The target is a LytR/AlgR family response regulator transcription factor from Fulvivirga, possibly just one domain of it. The binding site is a surface of strands and adjoining loops, where hydrophobic side chains lie beside charged ones.

Target sequence: MSENFETTFIKSGTEIIRINFADILYLEGMKDYVRFHLNDNKHIAYYTLKSLIEKLPDDFMRVHQSYIVNINKIEKIKDYHIYIKDKVIPISKSYRDCLKGRVSKHFL

Starting binder, a nanobody (VHH): QVQLVESGGGLVQAGGSLRLSCAASGYTFSETAMGWYRQAPGKERELVAGIILYNDSIYYADSVKGRFTISRDNAKNTVYLQMNSLKPEDTAVYYCAAIDFSNDGKEYWGQGTQVTVSS

Predicted complex (target, then binder):
Amino acid sequence: MSENFETTFIKSGTEIIRINFADILYLEGMKDYVRFHLNDNKHIAYYTLKSLIEKLPDDFMRVHQSYIVNINKIEKIKDYHIYIKDKVIPISKSYRDCLKGRVSKHFL
Amino acid sequence: QVQLVESGGGLVQAGGSLRLSCAASGYTFSETAMGWYRQAPGKERELVAGIILYNDSIYYADSVKGRFTISRDNAKNTVYLQMNSLKPEDTAVYYCAAIDFSNDGKEYWGQGTQVTVSS
Repeated sequence: MSENFETTFIKSGTEIIRINFADILYLEGMKDYVRFHLNDNKHIAYYTLKSLIEKLPDDFMRVHQSYIVNINKIEKIKDYHIYIKDKVIPISKSYRDCLKGRVSKHFL
Repeated sequence: QVQLVESGGGLVQAGGSLRLSCAASGYTFSETAMGWYRQAPGKERELVAGIILYNDSIYYADSVKGRFTISRDNAKNTVYLQMNSLKPEDTAVYYCAAIDFSNDGKEYWGQGTQVTVSS
């Protein structure tokens, strides 16, 4: 998989923050807010996962009603769970076949 | 155990004003958003205004921008919604909500307060 070196701006309170897509590990939806989990930092802002998935690069995939993952950051998939660093993210039943299709394109 | 208590709803004429209050008890405000949602009959509950408590990030729905103002009391666990220039379409049950980001986005809801705007 190629890495995405593009950046984007997000609005978080009074701040406009530049982030690199390649630094995003996963996104966590909590009601009408999204927490952006980066390598060393977190940002909470007013977004929905639905609104974000349409604007994110193809390297990002919704895997749960509450999670979008960066496929380039997946370390392991086991028992319908995605492992990214210390986080274990469940894969909802409705997303399992789509994720399997995405990952299968990148087997050695 | 978190409790949210709304007050300030009622019946008001179009063009009038109301002030809603939401008092929160029983939680820590490290990573929390508080806000107001409304639900009109036959419609989905929608976010009207929200504030992220640790950095005062504020959001308003487009339908209420310029007419509604969310604020909080620095010393209290209380959030306010000042509603000015009210329209009949603002008629709904208004719910206070708290979203605890430090607890996987656990939601806490008040019982709701009716706001009715007559023409």

Residues are numbered sequentially along each chain, not by an antibody scheme, and every swap is in the binder. All structures and outcomes here came from computation, not from laboratory measurement.

Initially, the binder's CDR2 loop lay against target Gly13, Tyr33, Ile44 and Tyr46, while CDR3 reached across target Met30, Lys31 and Arg35. Each variant was built from, and compared with, the best design so far, called the parent sequence.

## Variant 1: position 50

The first swap, p.Gly50Tyr, replaced a CDR2 glycine that grazed target Tyr33. The binder bearing it was predicted to fall far short of the parent sequence. No reliable pose emerged, perhaps because a ring could not fit where there had been no side chain.

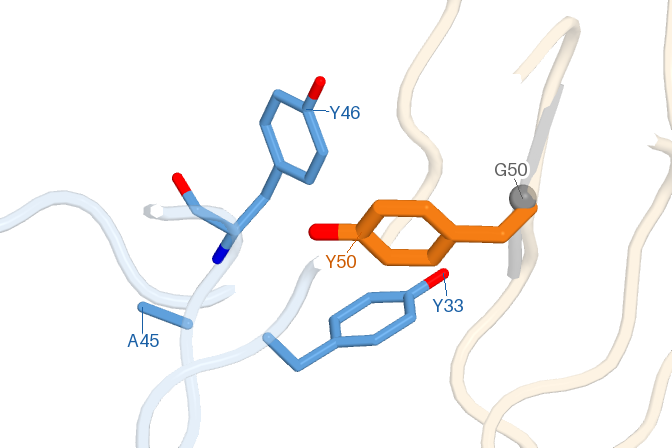
Swap p.Gly50Tyr on the parent's pose near target Tyr33, Ala45 and Tyr46, with the old side chain gray, the new orange and target residues blue. These views use one predicted model apiece and draw its polar contacts as dashes; the discussion ignores those that don't recur across predictions.

## Variant 2: position 57

In CDR2, p.Ser57Thr replaced a serine that touched target Gly13 and hydrogen-bonded to its backbone. The predicted outcome for target engagement was a large improvement. Threonine kept the hydrogen bond and packed against target Tyr46, which also gained contacts from binder residues 50 to 52. The added methyl group probably helped seat CDR2 while preserving the hydroxyl. This became the parent sequence.

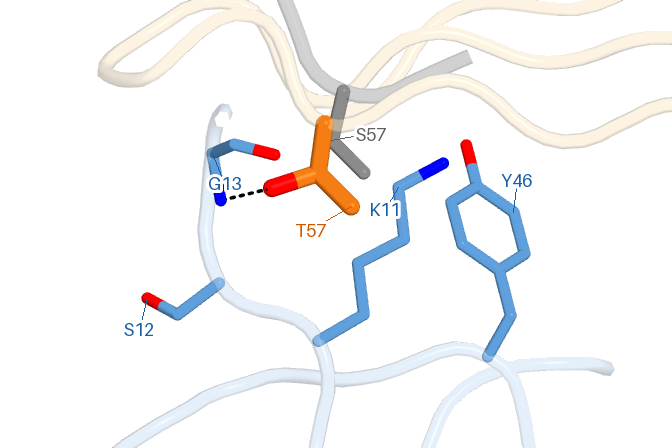
Swap p.Ser57Thr with target Lys11, Ser12, Gly13 and Tyr46.

## Variant 3: positions 52, 59 and 105

This variant combined p.Ile52Asp, p.Tyr59Met and p.Gly105Arg. Ile52 had rested on target Tyr33, Ile44 and Tyr46, Tyr59 on target Tyr46, and Gly105 lightly on target Met30. Carrying these swaps, the binder was severely impaired in predicted binding and had no dependable pose. Charge on a hydrophobic patch was a plausible cause, though no swap was isolated.

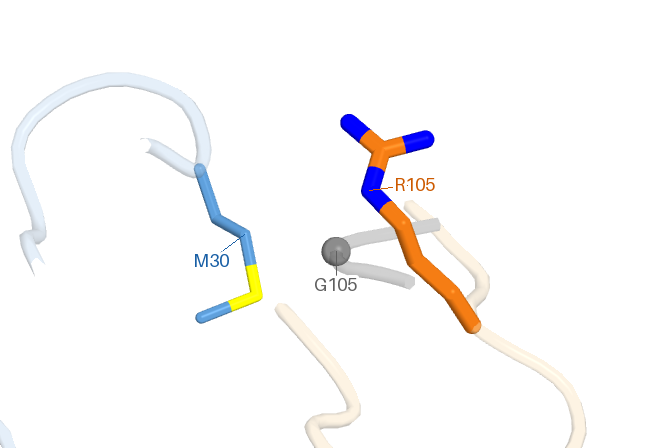
Swap p.Gly105Arg on the parent's pose beside target Met30.

## Variant 4: positions 101, 102 and 107

CDR3 received p.Phe101Val, p.Ser102Glu and p.Glu107Gln. Phe101 had contacted target Met30, Tyr33, Arg35 and Ile44, Ser102 had no steady partner, and Glu107 lay against target Lys31. The swaps badly compromised predicted affinity. Val101 and Gln107 kept those partners and Glu102 made a backbone hydrogen bond to target Arg35, but binder Glu31 lost its salt bridge to that arginine. That loss, or valine's smaller surface, may have mattered.

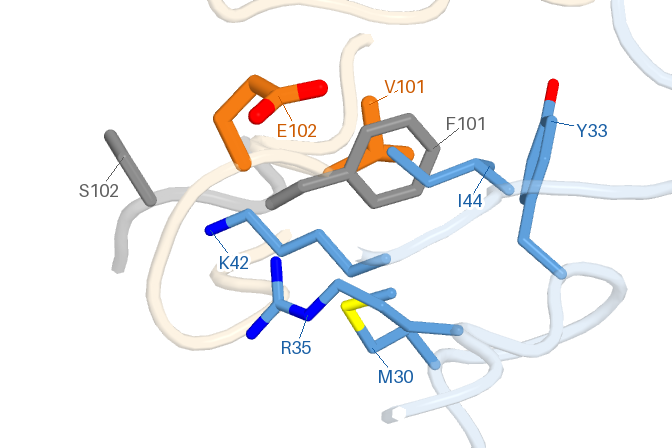
Swaps p.Phe101Val and p.Ser102Glu with target Met30, Tyr33, Arg35, Lys42 and Ile44.

## Variant 5: positions 99 and 105

Next came p.Ile99Leu and p.Gly105Leu in CDR3, where Ile99 had touched target Lys31 and Tyr33, and Gly105 had skimmed target Met30. The modelled consequence was strengthened binding. Both leucines packed against target Met30, and Leu105 also reached target Glu28 and Tyr67. The pose shifted: binder residues 50 to 52 left target Tyr46, while Tyr54 and Tyr59 gained hydrogen bonds to the target backbone. Better hydrophobic cover of the methionine likely helped, and the pair entered the parent sequence.

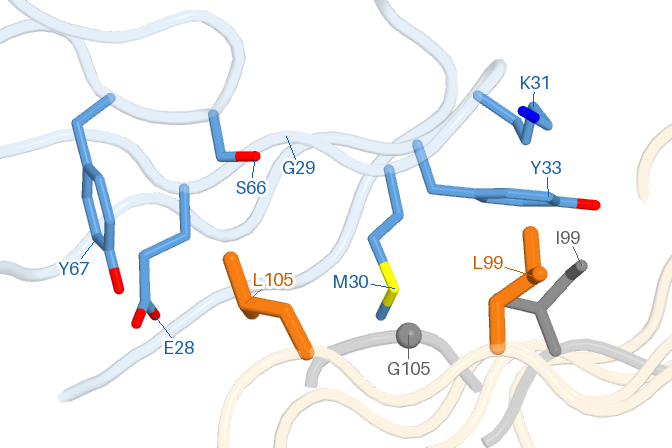
Swaps p.Ile99Leu and p.Gly105Leu with target Glu28, Met30, Lys31, Tyr33 and Tyr67.

## Variant 6: position 55

The CDR2 swap p.Asn55Asp altered a residue with no lasting target contact. This binder was predicted to underperform the parent sequence by a wide margin. Aspartate found no partner either, and contacts elsewhere with target Gly13, Lys31 and Tyr67 disappeared. Nothing at position 55 itself explained the drop.

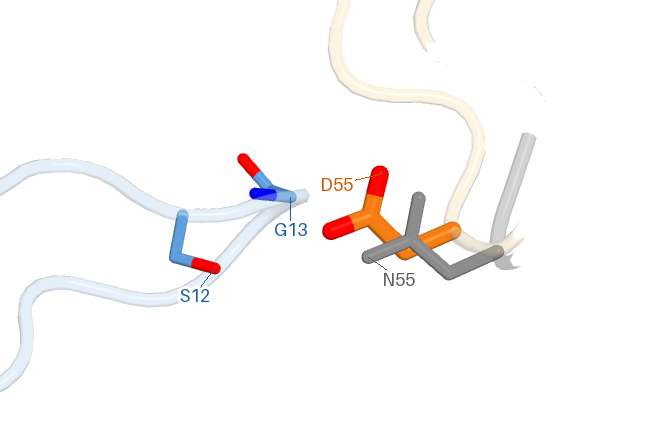
Swap p.Asn55Asp near target Ser12 and Gly13.

## Variant 7: position 100

In CDR3, p.Asp100Arg reversed the charge of a residue that only brushed target Met30. The computed outcome was a large loss, without a trustworthy pose. So slight a contact explained little, although the aspartate may have helped shape the loop.

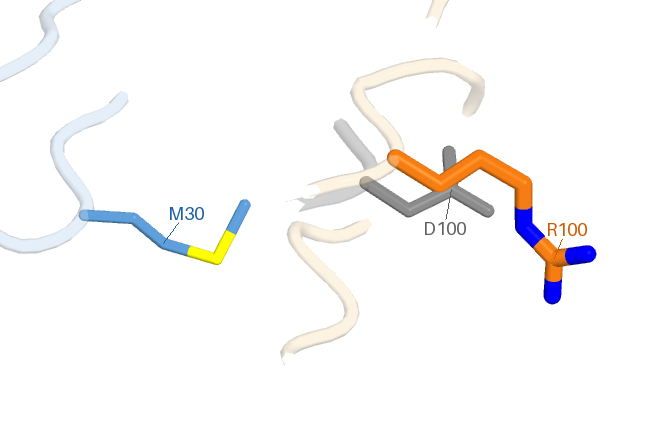
Swap p.Asp100Arg on the parent's pose beside target Met30.

## Variant 8: positions 50 and 57

CDR2 took p.Gly50Ser and p.Thr57Arg. Gly50 had been in faint contact with target Tyr33, and Thr57 with target Ser12 and Gly13. With both swaps, the binder was greatly impaired in modelled binding and could not be placed with confidence. Either larger side chain might have crowded the interface.

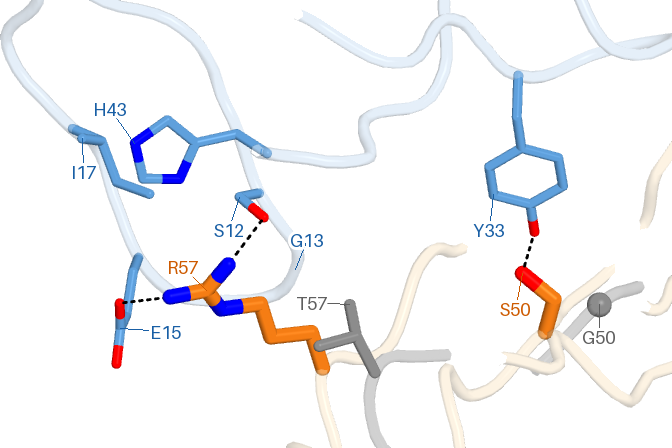
Swaps p.Thr57Arg and p.Gly50Ser with target Ser12, Gly13 and Tyr33.

## Variant 9: positions 99, 102 and 105

Here p.Leu99Ile and p.Leu105Gly restored the original residues, alongside p.Ser102Glu. Both leucines had covered target Met30, while Ser102 had no regular partner. The swaps sharply reduced predicted affinity. Packing on the methionine largely vanished, CDR2 regained its earlier contacts with target Tyr46, and Glu102 engaged nothing steadily. This supported the value of the leucine pair, though the glutamate may have contributed.

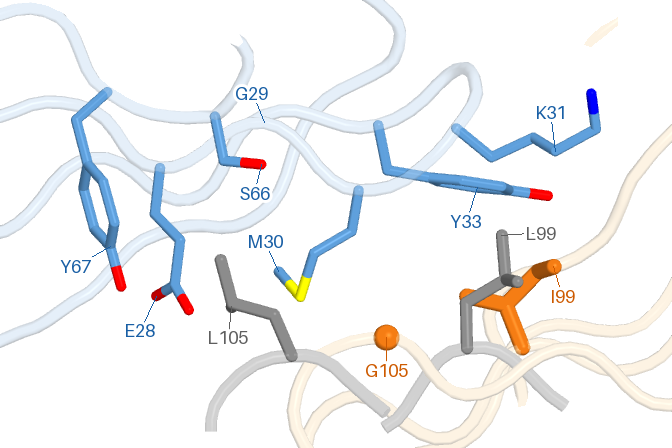
Swaps p.Leu99Ile and p.Leu105Gly with target Glu28, Met30, Lys31, Tyr33 and Tyr67.

## Variant 10: positions 50, 52 and 101

This variant carried p.Gly50Trp, p.Ile52Ala and p.Phe101Arg. Gly50 had bordered target Tyr33, Ile52 had lain on target Tyr33 and Ile44, and Phe101 had spanned a patch including both, plus target Met30 and Arg35. The predicted consequence was much weaker binding, with no settled pose. Crowding, lost packing and repulsion from target Arg35 were all possible causes.

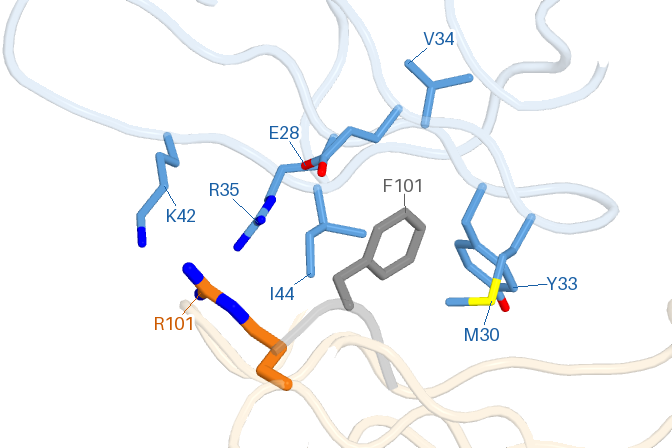
Swap p.Phe101Arg on the parent's pose among target Met30, Tyr33, Arg35 and Ile44.

## Variant 11: positions 52, 59 and 100

The swaps were p.Ile52Phe, p.Tyr59Trp and p.Asp100Ser. Ile52 had contacted target Tyr33 and Ile44, Tyr59 target Gly13, Tyr33 and Tyr46, and Asp100 only marginally target Met30. The binder bearing them was predicted to trail the parent sequence badly, and its placement was uncertain. Larger rings may not have fitted, and tryptophan lacks the hydroxyl that probably bonded to target Gly13.

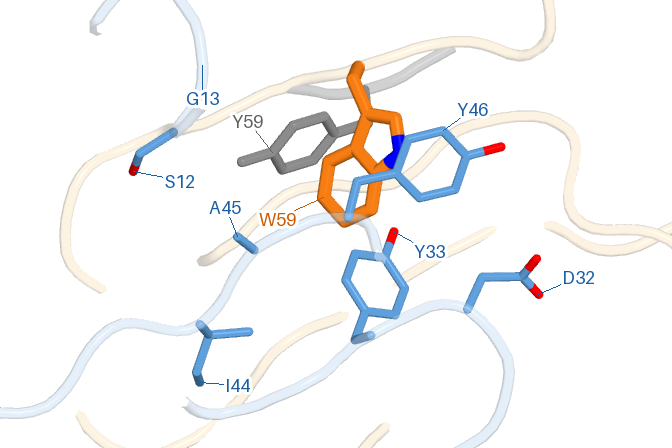
Swap p.Tyr59Trp on the parent's pose with target Gly13, Tyr33 and Tyr46.

## Variant 12: positions 31, 57 and 105

This set comprised p.Glu31Tyr, p.Thr57Tyr and p.Leu105Ile. Glu31 in CDR1 had formed a salt bridge with target Arg35, Thr57 had grazed target Ser12 and Gly13, and Leu105 had met target Glu28, Met30 and Tyr67. The modelled outcome was a heavy loss, with no convincing pose. Removing the salt bridge was one possible cause, inseparable from the two changes in shape.

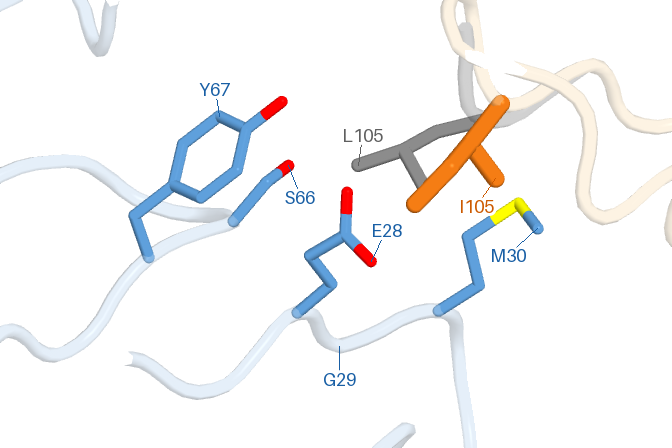
Swap p.Leu105Ile on the parent's pose with target Glu28, Met30 and Tyr67.

## Variant 13: positions 52 and 101

Swaps p.Ile52Leu and p.Phe101Gly changed residues that both rested on target Tyr33 and Ile44. Carrying them, the binder was far poorer in predicted binding and lacked a reliable pose. Deleting the ring seemed a likelier cause than the conservative leucine swap.

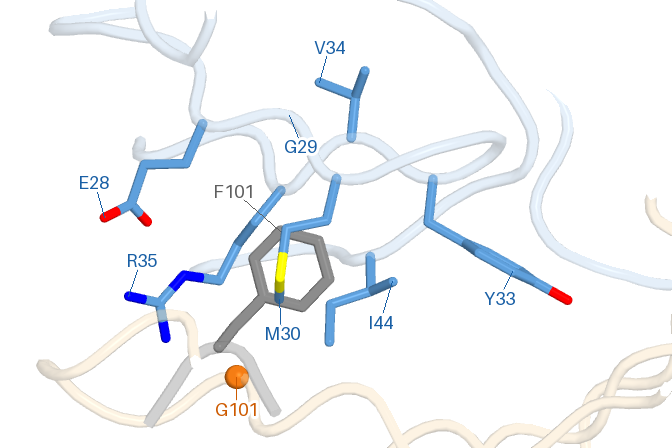
Swap p.Phe101Gly on the parent's pose with target Met30, Tyr33, Arg35 and Ile44.

## Variant 14: position 101

On its own, p.Phe101Ser replaced the ring touching target residues 28 to 30, 33 to 35 and Ile44. The swap severely compromised predicted affinity and left no credible pose. This isolated the position's importance: a small polar side chain presumably could not cover that broad patch.

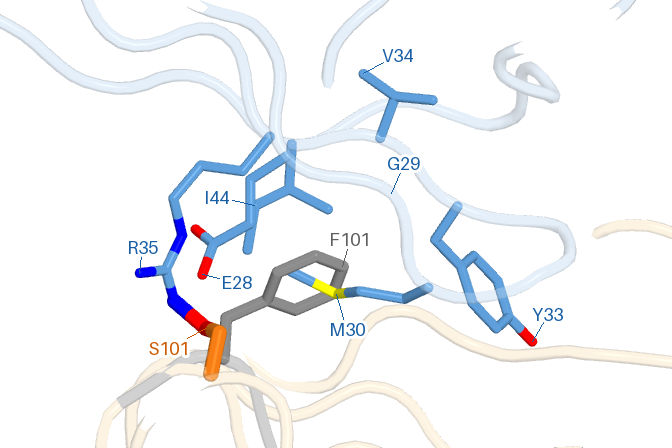
Swap p.Phe101Ser with target Glu28, Met30, Tyr33, Arg35 and Ile44.

## Variant 15: positions 50, 54 and 99

This variant joined p.Gly50Leu, p.Tyr54His and p.Leu99Asp. Gly50 had skirted target Tyr33, Tyr54 had packed and hydrogen-bonded with target Ile44, and Leu99 had touched target Met30, Lys31 and Tyr33. The computed consequence was greatly weakened binding, without a dependable pose. Bulk at position 50 or charge at position 99 could have been responsible, as could losing the tyrosine.

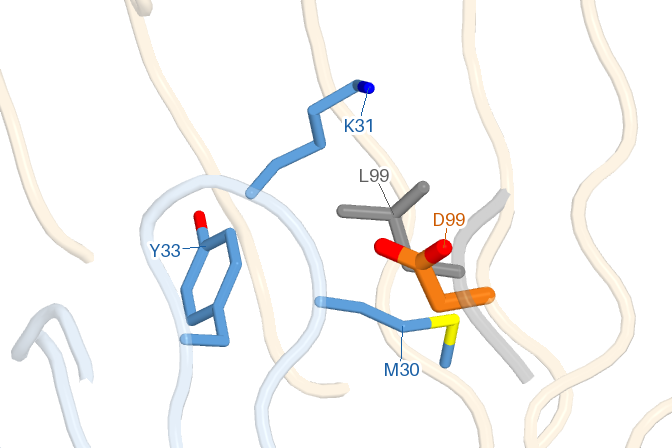
Swap p.Leu99Asp on the parent's pose with target Met30, Lys31 and Tyr33.

## Variant 16: positions 29, 55 and 102

Swaps p.Phe29Ser, p.Asn55Asp and p.Ser102Asp, one in each CDR, replaced residues without steady target contacts. The binder bearing them was predicted to outperform the parent sequence. Asp102 formed a salt bridge with target Arg35, Asp55 hydrogen-bonded to target Ser12 and the Gly13 backbone, and Ser29 stayed unengaged. The new polar contacts probably helped, but p.Asn55Asp alone had fared badly, so its effect evidently depended on the accompanying swaps. All three joined the parent sequence.

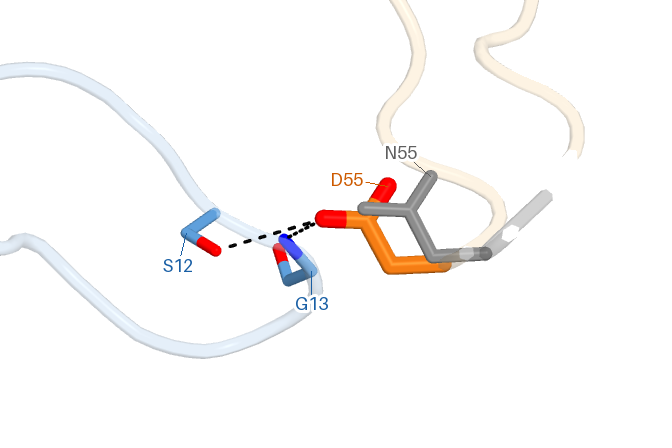
Swap p.Asn55Asp with target Ser12 and Gly13.

## Variant 17: positions 32, 57 and 101

This variant combined p.Thr32Ile, p.Thr57Ala and p.Phe101Pro. Thr32 had brushed target Ile44, Thr57 had touched target Lys11 and hydrogen-bonded to target Gly13, and Phe101 had added a backbone bond with target Arg35 to its packing. The predicted outcome was a large loss, with no clear pose. Proline lacks both the aromatic ring and a backbone NH, and alanine the hydroxyl, so several losses may have combined.

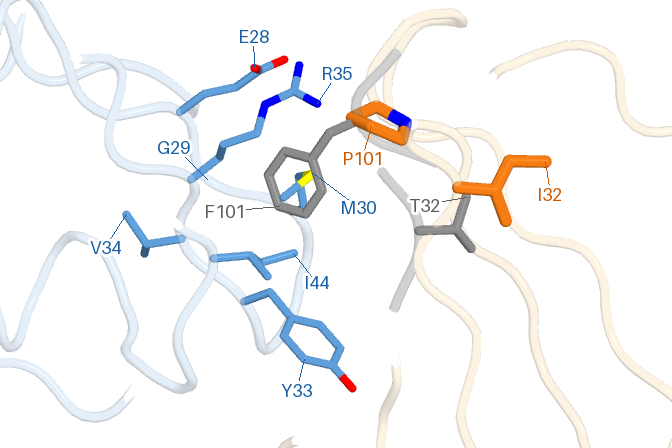
Swaps p.Phe101Pro and p.Thr32Ile with target Met30, Tyr33, Arg35 and Ile44.

## The resulting design

The best design was variant 16, carrying p.Phe29Ser, p.Asn55Asp, p.Ser57Thr, p.Ile99Leu, p.Ser102Asp and p.Gly105Leu. It was predicted to bind far better than the starting nanobody, with a confidently modelled interface.

Final sequence: QVQLVESGGGLVQAGGSLRLSCAASGYTSSETAMGWYRQAPGKERELVAGIILYDDTIYYADSVKGRFTISRDNAKNTVYLQMNSLKPEDTAVYYCAALDFDNDLKEYWGQGTQVTVSS

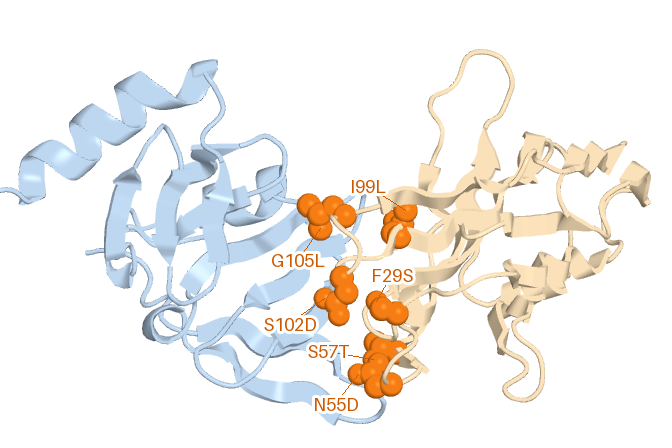
The final complex, target pale blue and binder pale orange, with side chains differing from the start as orange spheres.

## What this target wants

The predictions favored hydrophobic cover over target Met30, Tyr33 and Ile44, supplied by binder Phe101, Ile52 and the leucine pair at 99 and 105. Binder Tyr54 and Tyr59 extended that cover along target Ile44 and Tyr46.

Around this core, they favored acidic binder residues facing basic target ones: Glu31 and Asp102 at target Arg35, and Glu107 at target Lys31. Target residues 11 to 13 suited compact hydrogen-bonding side chains, namely Thr57 and, only with its companion swaps, Asp55.

The predictions most clearly disfavored tyrosine at binder position 50, serine at 101 and arginine at 100, each tried alone. More tentatively, since the evidence came largely from combined swaps, they favored keeping Gly50, Ile52 and Phe101 unchanged, avoiding bulk at 57, and keeping charge out of the hydrophobic core.